Student: The target is a stress protein from Planctomycetales, possibly just one domain of it.

Target sequence: MAVQHMVWIRFKPEVSPERIRDHLDNLRSVRDRVPGVVELVIGENFTDRADGYTHGMIVTFNDRASLESYLPHPEHVKAAGPLRDDAQLMAMDIEH

Starting minibinder: NNNLSSGGKVTVEFAGKKYTLVLKGEGDPELRKYYYYLAEILGSMKASDPEFIKQVKEYIKKINEAKSDDEKLKIVFELLKFLAKNV

Predicted structure:
């Protein structure tokens, strides 16, 4: 069963557009560097229903085991760790 | 920049302080590789939340207290997942 890992990102007000772009580029690079990532999309929210969250990311895996390998993967954590300094984050995982 | 040392110790800079991840001799090659990953990752973070800092310190202590390199590596993976949190 495919897994969708969904992330809501709310950048802090003081984070510059340039630093936001750098974060998005770093996160996009994870697709190529972490085995088991089927698809990764990330983009700016374009509606007003997200309670101040400004960006969304969806990562697709073939199974739960691939998600479990992704979570501690050093290339993922290199991108994710610094994001904690600049953003409020929320995530949800579903199967279909 | 984190101060990396061969044999026995890997130095980690985090939240303005220095910590040590301990290896017996050169240690298991896989564990040593992940200690270098942790040093790089933690050194790149600007952590200011006291609870987050406390939790990372507790992970480092648990890693050093673990009796085997295999147990140390398991805790390293738990710390990596914790650092990535919701991402």
């Amino acid at each position: 069963m495919a897994v969708q890992h969904m992330v809501w990102i709310r950048f802090k007000p003081e984070v510059s557009p340039e630093r936001i772009r750098d974060h998005l580029d770093n996160l996009r690079s994870v697709r190529d560097r972490v085995p088991g990532v089927v698809e990764l999309v990330i983009g700016e929210n374009f509606t007003d229903r997200a309670d101040g969250y400004t960006h969304g990311m969806i990562v697709t895996f073939n199974d739960r085991a691939s998600l479990e390998s992704y979570l501690p993967h050093p290339e993922h954590v290199k991108a994710a760790g610094p994001l904690r300094d600049d953003a409020q984050l929320m995530a949800m995982d579903i199967e279909h | 920049n984190n101060n990396l040392s061969s044999g026995g110790k890997v130095t980690v800079e985090f939240a303005g302080k220095k910590y040590t991840l301990v290896l017996k001799g050169e240690g298991d090659p896989e564990l040593r590789k992940y200690y270098y990953y942790l040093a790089e990752i933690l050194g790149s973070m600007k952590a200011s939340d006291p609870e987050f800092i406390k939790q990372v310190k507790e992970y480092i202590k648990k890693i050093n207290e673990a009796k085997s390199d295999d147990e140390k590596l398991k805790i390293v993976f738990e710390l990596l997942k914790f650092l990535a949190k919701n991402v």

Where is the site?

Tutor: Mainly along the target's helical residues from E68 to D85, plus strand residues including H5, V7 and L89. All structures and outcomes here are computed, with none tested experimentally.

Student: Binder I41 rests against target V77 and K78, and binder F52 against target R84. Is I41V/F52L favourable for binding?

Tutor: No, it is predicted to be unfavourable. Valine keeps both partners, but leucine only grazes R84. Smaller side chains may bury less surface, though the two effects cannot be separated.

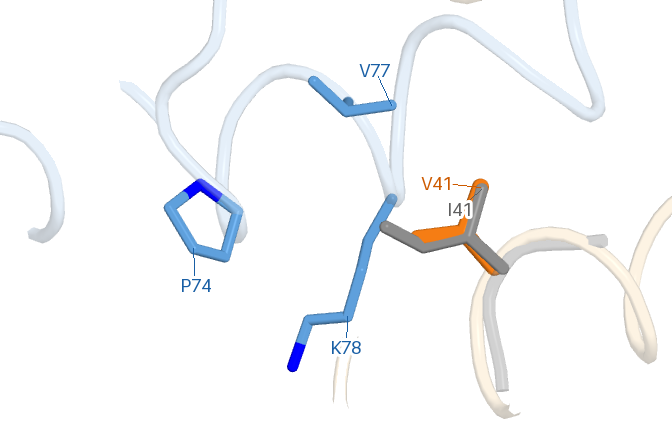
I41V beside target P74, V77 and K78, with the old side chain gray, the new one orange and target residues blue. These views use one predicted model apiece and draw its polar contacts as dashes; some don't hold up in repeat predictions, and the text doesn't count them.

Student: Binder E40 lies against target K78 and forms a salt bridge with it, while binder F77 covers target P72. Does binding go down with E40D/F77A?

Tutor: Yes, predicted binding falls. Aspartate keeps the bridge without the packing, and alanine hardly reaches P72. Both mutations shorten side chains, probably sacrificing nonpolar contact.

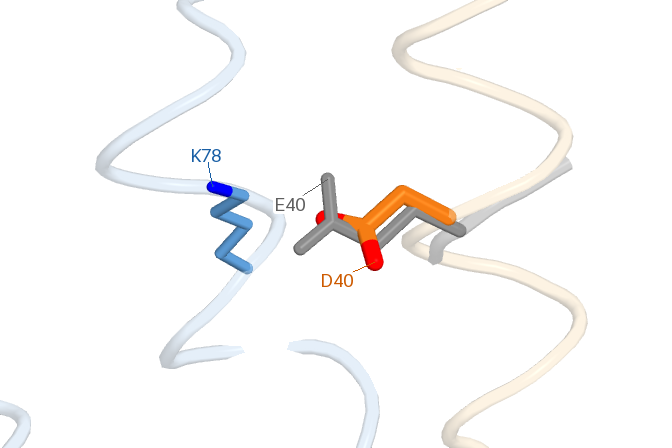
E40D with target K78.

Student: Binder L4 has no lasting target contact, and binder K81 touches target L71 and P72. Does L4K/K81Y damage the interface?

Tutor: No, it likely benefits binding, and this mutant becomes the reference. K4 makes no lasting contact either, Y81 lies against L71 alone, and binder N86 loosens from target L89 and M90. An aromatic ring may suit L71 better than lysine does, but L4K could also contribute.

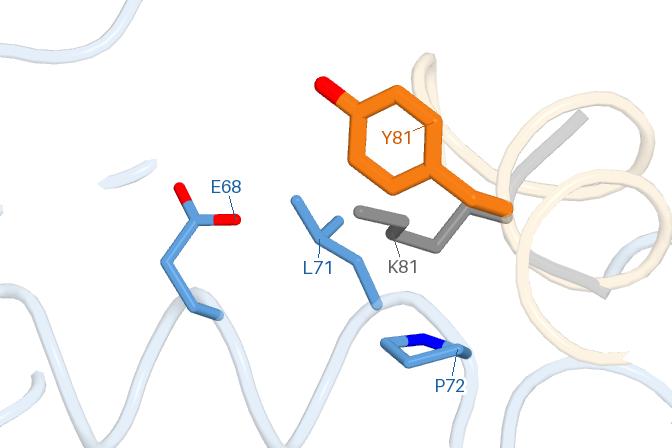
K81Y near target E68, L71 and P72.

Student: Binder F77 and L80 both meet target P72, and L80 also meets target V77. Which way does binding move with F77H/L80E?

Tutor: Sharply downward, in the prediction. Histidine only brushes P72, and glutamate retains just V77. This nonpolar patch probably offers little to repay stripping water from polar groups.

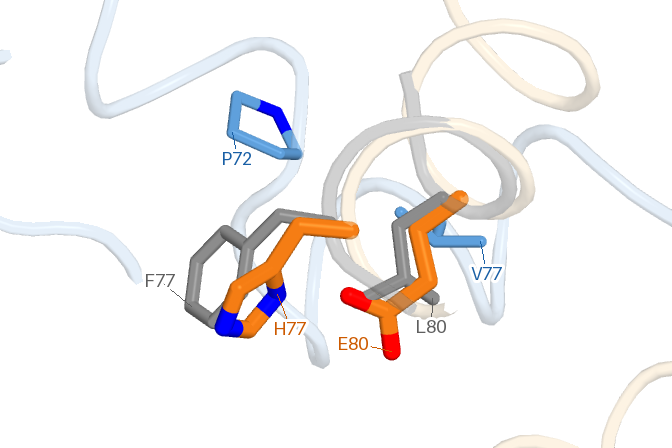
L80E and F77H with target P72 and V77.

Student: Binder V87, the last residue, nestles against target A80, L83 and L89, its backbone hydrogen-bonding to target H5, Y70 and H76. With E40 paired to K78, is E40W/V87L favourable?

Tutor: No, the prediction is unfavourable. Leucine keeps those contacts and adds target V7. Tryptophan touches target E75 and K78 but cannot form the salt bridge, a loss that may outweigh the added contacts.

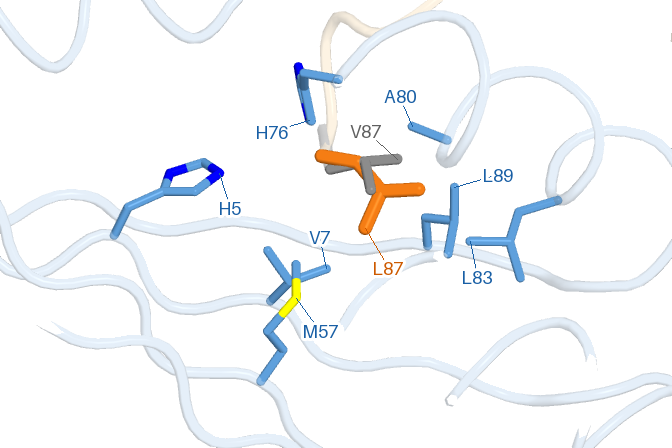
V87L among target H5, V7, M57, H76, A80, L83 and L89.

Student: Binder F52 leans on target R84, which binder F82 only skims. Does F52D/F82K lower binding?

Tutor: No, predicted binding stays about level, and the reference stands. D52 forms a salt bridge with R84, while K82 remains marginal. Charge pairing may compensate for the lost ring.

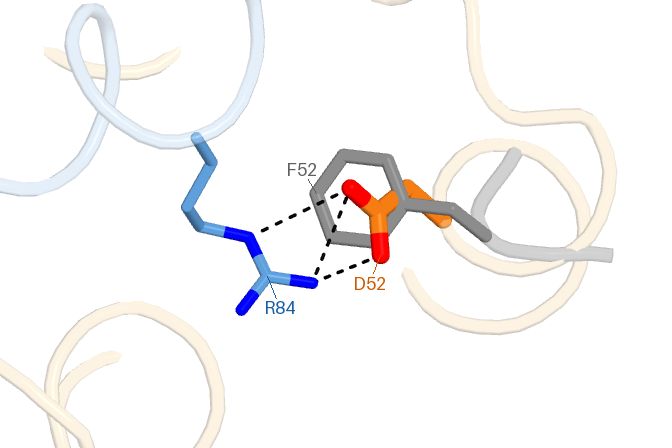
F52D with target R84.

Student: Binder K46 hydrogen-bonds to target D85 through its backbone and sits near the like-charged target R19. F77 covers P72. Does K46E/F77L harm the interface?

Tutor: Yes, binding likely suffers badly. E46 keeps the hydrogen bond and gains a salt bridge with R19, but L77 scarcely meets P72. As with alanine and histidine, losing phenylalanine's fit against proline is a plausible cause, though unproven.

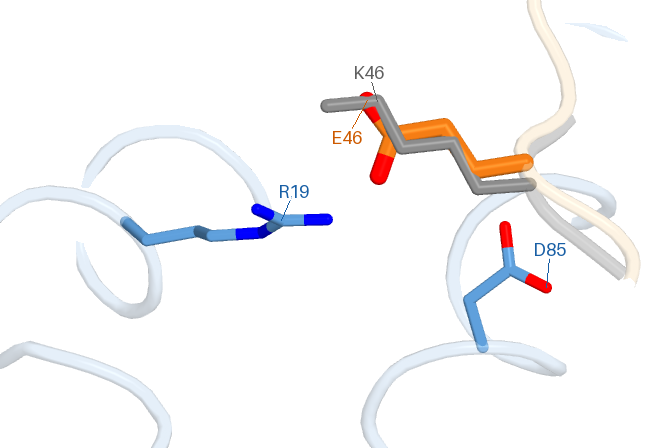
K46E with target R19 and D85.

Student: Binder A47 makes a backbone hydrogen bond to target D85, and binder N86 brushes target V7, L89, M90 and A91. Where does A47K/N86V take binding?

Tutor: Far downward, as modelled. Valine settles against L89, but K47 loses the hydrogen bond and hardly contacts D85. The longer side chain may displace the binder's loop.

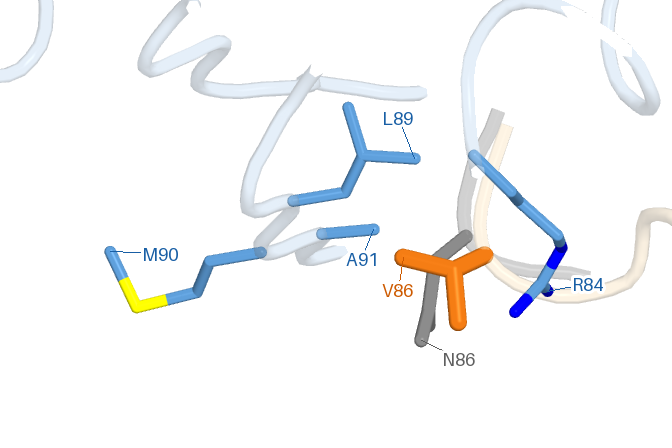
N86V near target R84, L89, M90 and A91.

Student: Binder E40 and I41 share target K78, with I41 also on target V77. Is E40D/I41L a favourable change?

Tutor: No, it is predicted to be strongly unfavourable. Aspartate has no stable contact this time, and leucine only skims V77 and K78. Binder Y37 gains hydrogen bonds to the target backbone at P74 and K78, suggesting that the binder's first helix shifts.

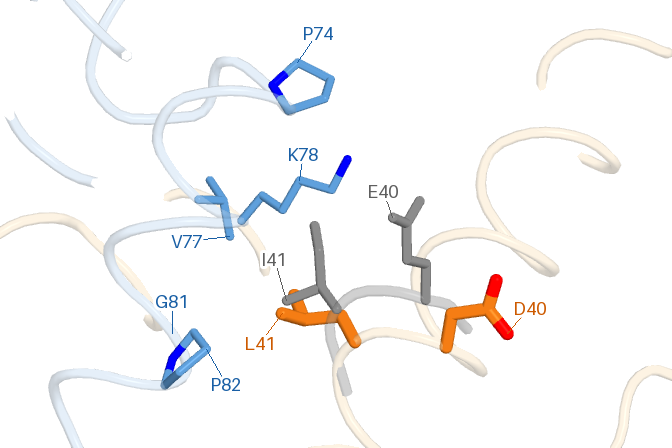
I41L and E40D near target P74, V77, K78, G81 and P82.

Student: Binder I41 sits on target V77 and K78, and binder Y81 on target L71. Does binding drop with I41V/Y81V?

Tutor: Yes, it is expected to drop. Both valines keep the old partners, and V81 adds P72. The contacts do not explain the decline, though smaller side chains may fill the space less well.

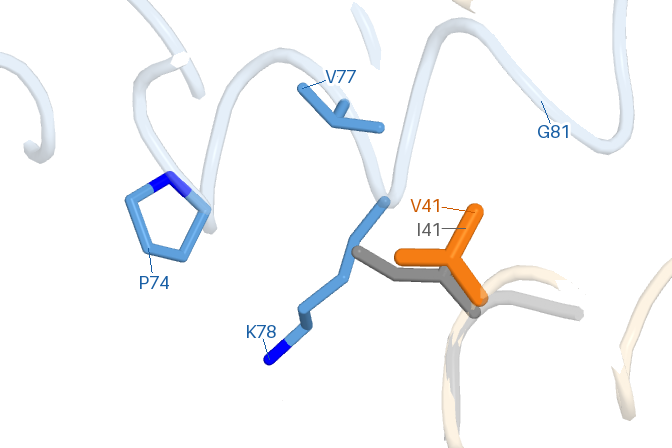
I41V near target P74, V77, K78 and G81.

Student: Binder A84 touches target V77, while N86 lightly contacts the target strands. Does A84L/N86D damage the interface?

Tutor: Yes, binding likely suffers greatly. The binder cannot be placed reliably, so its new contacts are unknown. Leucine may be too large for alanine's space, but this mutant alone cannot show that.

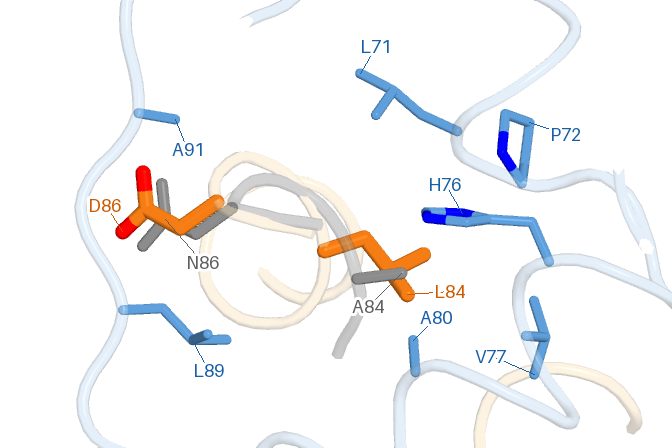
A84L and N86D near target L71, P72, H76, V77, A80, L89 and A91.

Student: Binder I41 contacts target V77 and K78, and A47's backbone bonds to target D85. Which direction does binding take with I41E/A47K?

Tutor: Steeply downward, by prediction. E41 keeps only V77, and K47 touches D85 without the hydrogen bond. Binder E40 also loses K78, and binder M45 loses target G81. A charge beside nonpolar V77 may unsettle this whole stretch, as may the altered loop.

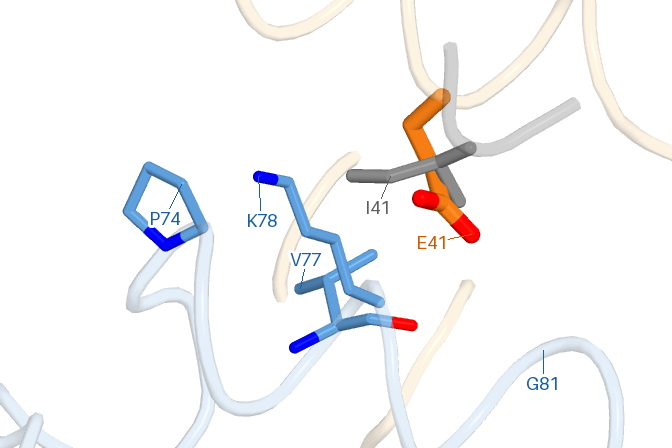
I41E near target P74, V77, K78 and G81.

Student: Binder L80 spans target P72 and V77, and binder V87 combines nonpolar contacts with backbone hydrogen bonds. Is L80Y/V87N favourable?

Tutor: No, the prediction is very unfavourable, with no trustworthy placement of the binder. Tyrosine might crowd its patch, and asparagine might suit valine's hydrophobic surroundings poorly.

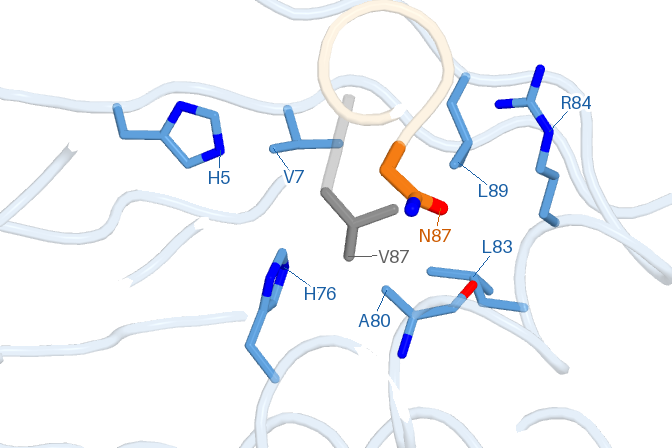
V87N among target H5, V7, H76, A80, L83, R84 and L89.

Student: Binder L83 rests on target V77, and binder N86 grazes target V7, L89, M90 and A91. Does binding go down with L83I/N86D?

Tutor: No, predicted binding rises, making this the new reference. I83 keeps V77, and D86 grazes the same residues except M90, so the contacts leave the gain unexplained. Since N86D is tolerated here, A84L looks the likelier cause of the earlier setback.

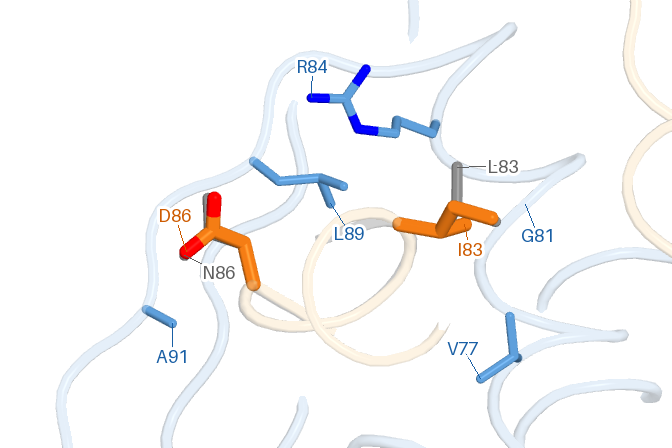
L83I and N86D near target V77, G81, R84, L89 and A91.

Student: Binder I41 and L80 both touch target V77, and also K78 and P72 respectively. Does I41W/L80K hurt the interface?

Tutor: Yes, binding likely suffers severely. Both keep their partners, W41 adds packing and a hydrogen bond to target P74, and binder D86 pairs with target R84. However, binder Y34, F77 and Y81 lose target P74, P72 and L71 respectively. Added bulk or partly buried charge may push the binder out of position.

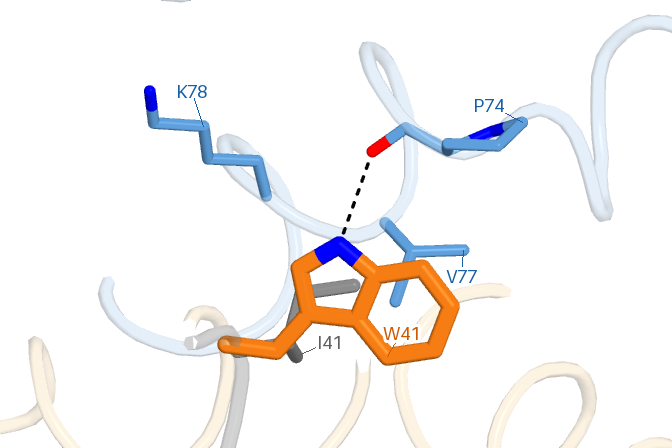
I41W with target P74, V77 and K78.

Student: Binder F52 lies on target R84. Binder V87 touches target H76, A80 and L83 and retains its backbone hydrogen bonds. Which way does F52N/V87P move binding?

Tutor: A long way down, as computed. N52 hydrogen-bonds to R84, but P87 trades all of valine's contacts for target L89, and binder A84 loses V77. Proline's constrained backbone probably misplaces the chain end.

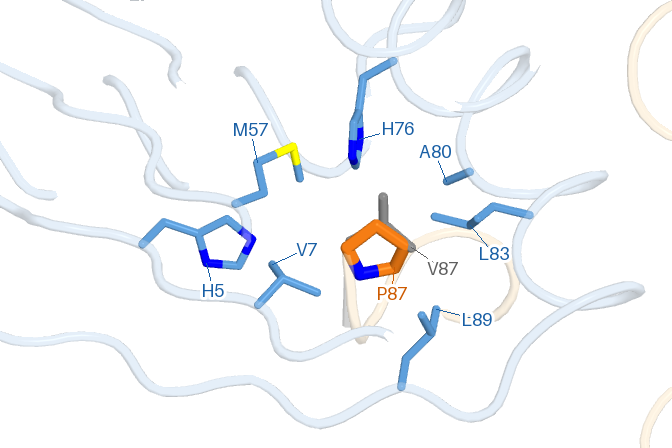
V87P among target H5, V7, M57, H76, A80, L83 and L89.

Student: Which design is best overall?

Tutor: The one carrying L4K/K81Y/L83I/N86D, which is predicted to bind far better than the start, with a confidently modelled interface.

Final sequence: NNNKSSGGKVTVEFAGKKYTLVLKGEGDPELRKYYYYLAEILGSMKASDPEFIKQVKEYIKKINEAKSDDEKLKIVFELLYFIAKDV

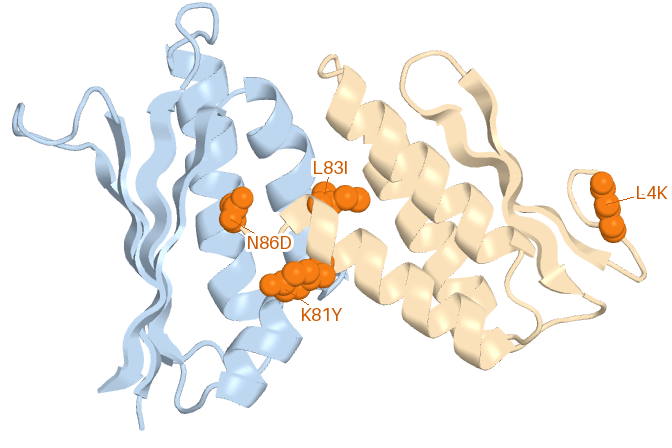
The final complex, with the target pale blue, the binder pale orange and side chains that differ from the start as orange spheres.

Student: What does this target want from a binder?

Tutor: The predictions favour closely fitted nonpolar side chains around target L71, P72 and V77: binder I41, F77, L80, Y81, I83 and a small A84. Binder Y34 and Y37 cover target P74. The predictions also favour a long acidic E40 for target K78, a loop backbone that reaches target D85, and a terminal valine bonded through its backbone to target H5, Y70 and H76. Binder position 52, facing target R84, appears to accept either a ring or an acid.

They argue against charges or extra bulk at binder positions 41 and 80, replacing F77, enlarging A47 or A84, and proline or asparagine at the chain end. Mutations always come in pairs here, so these individual preferences remain inferences.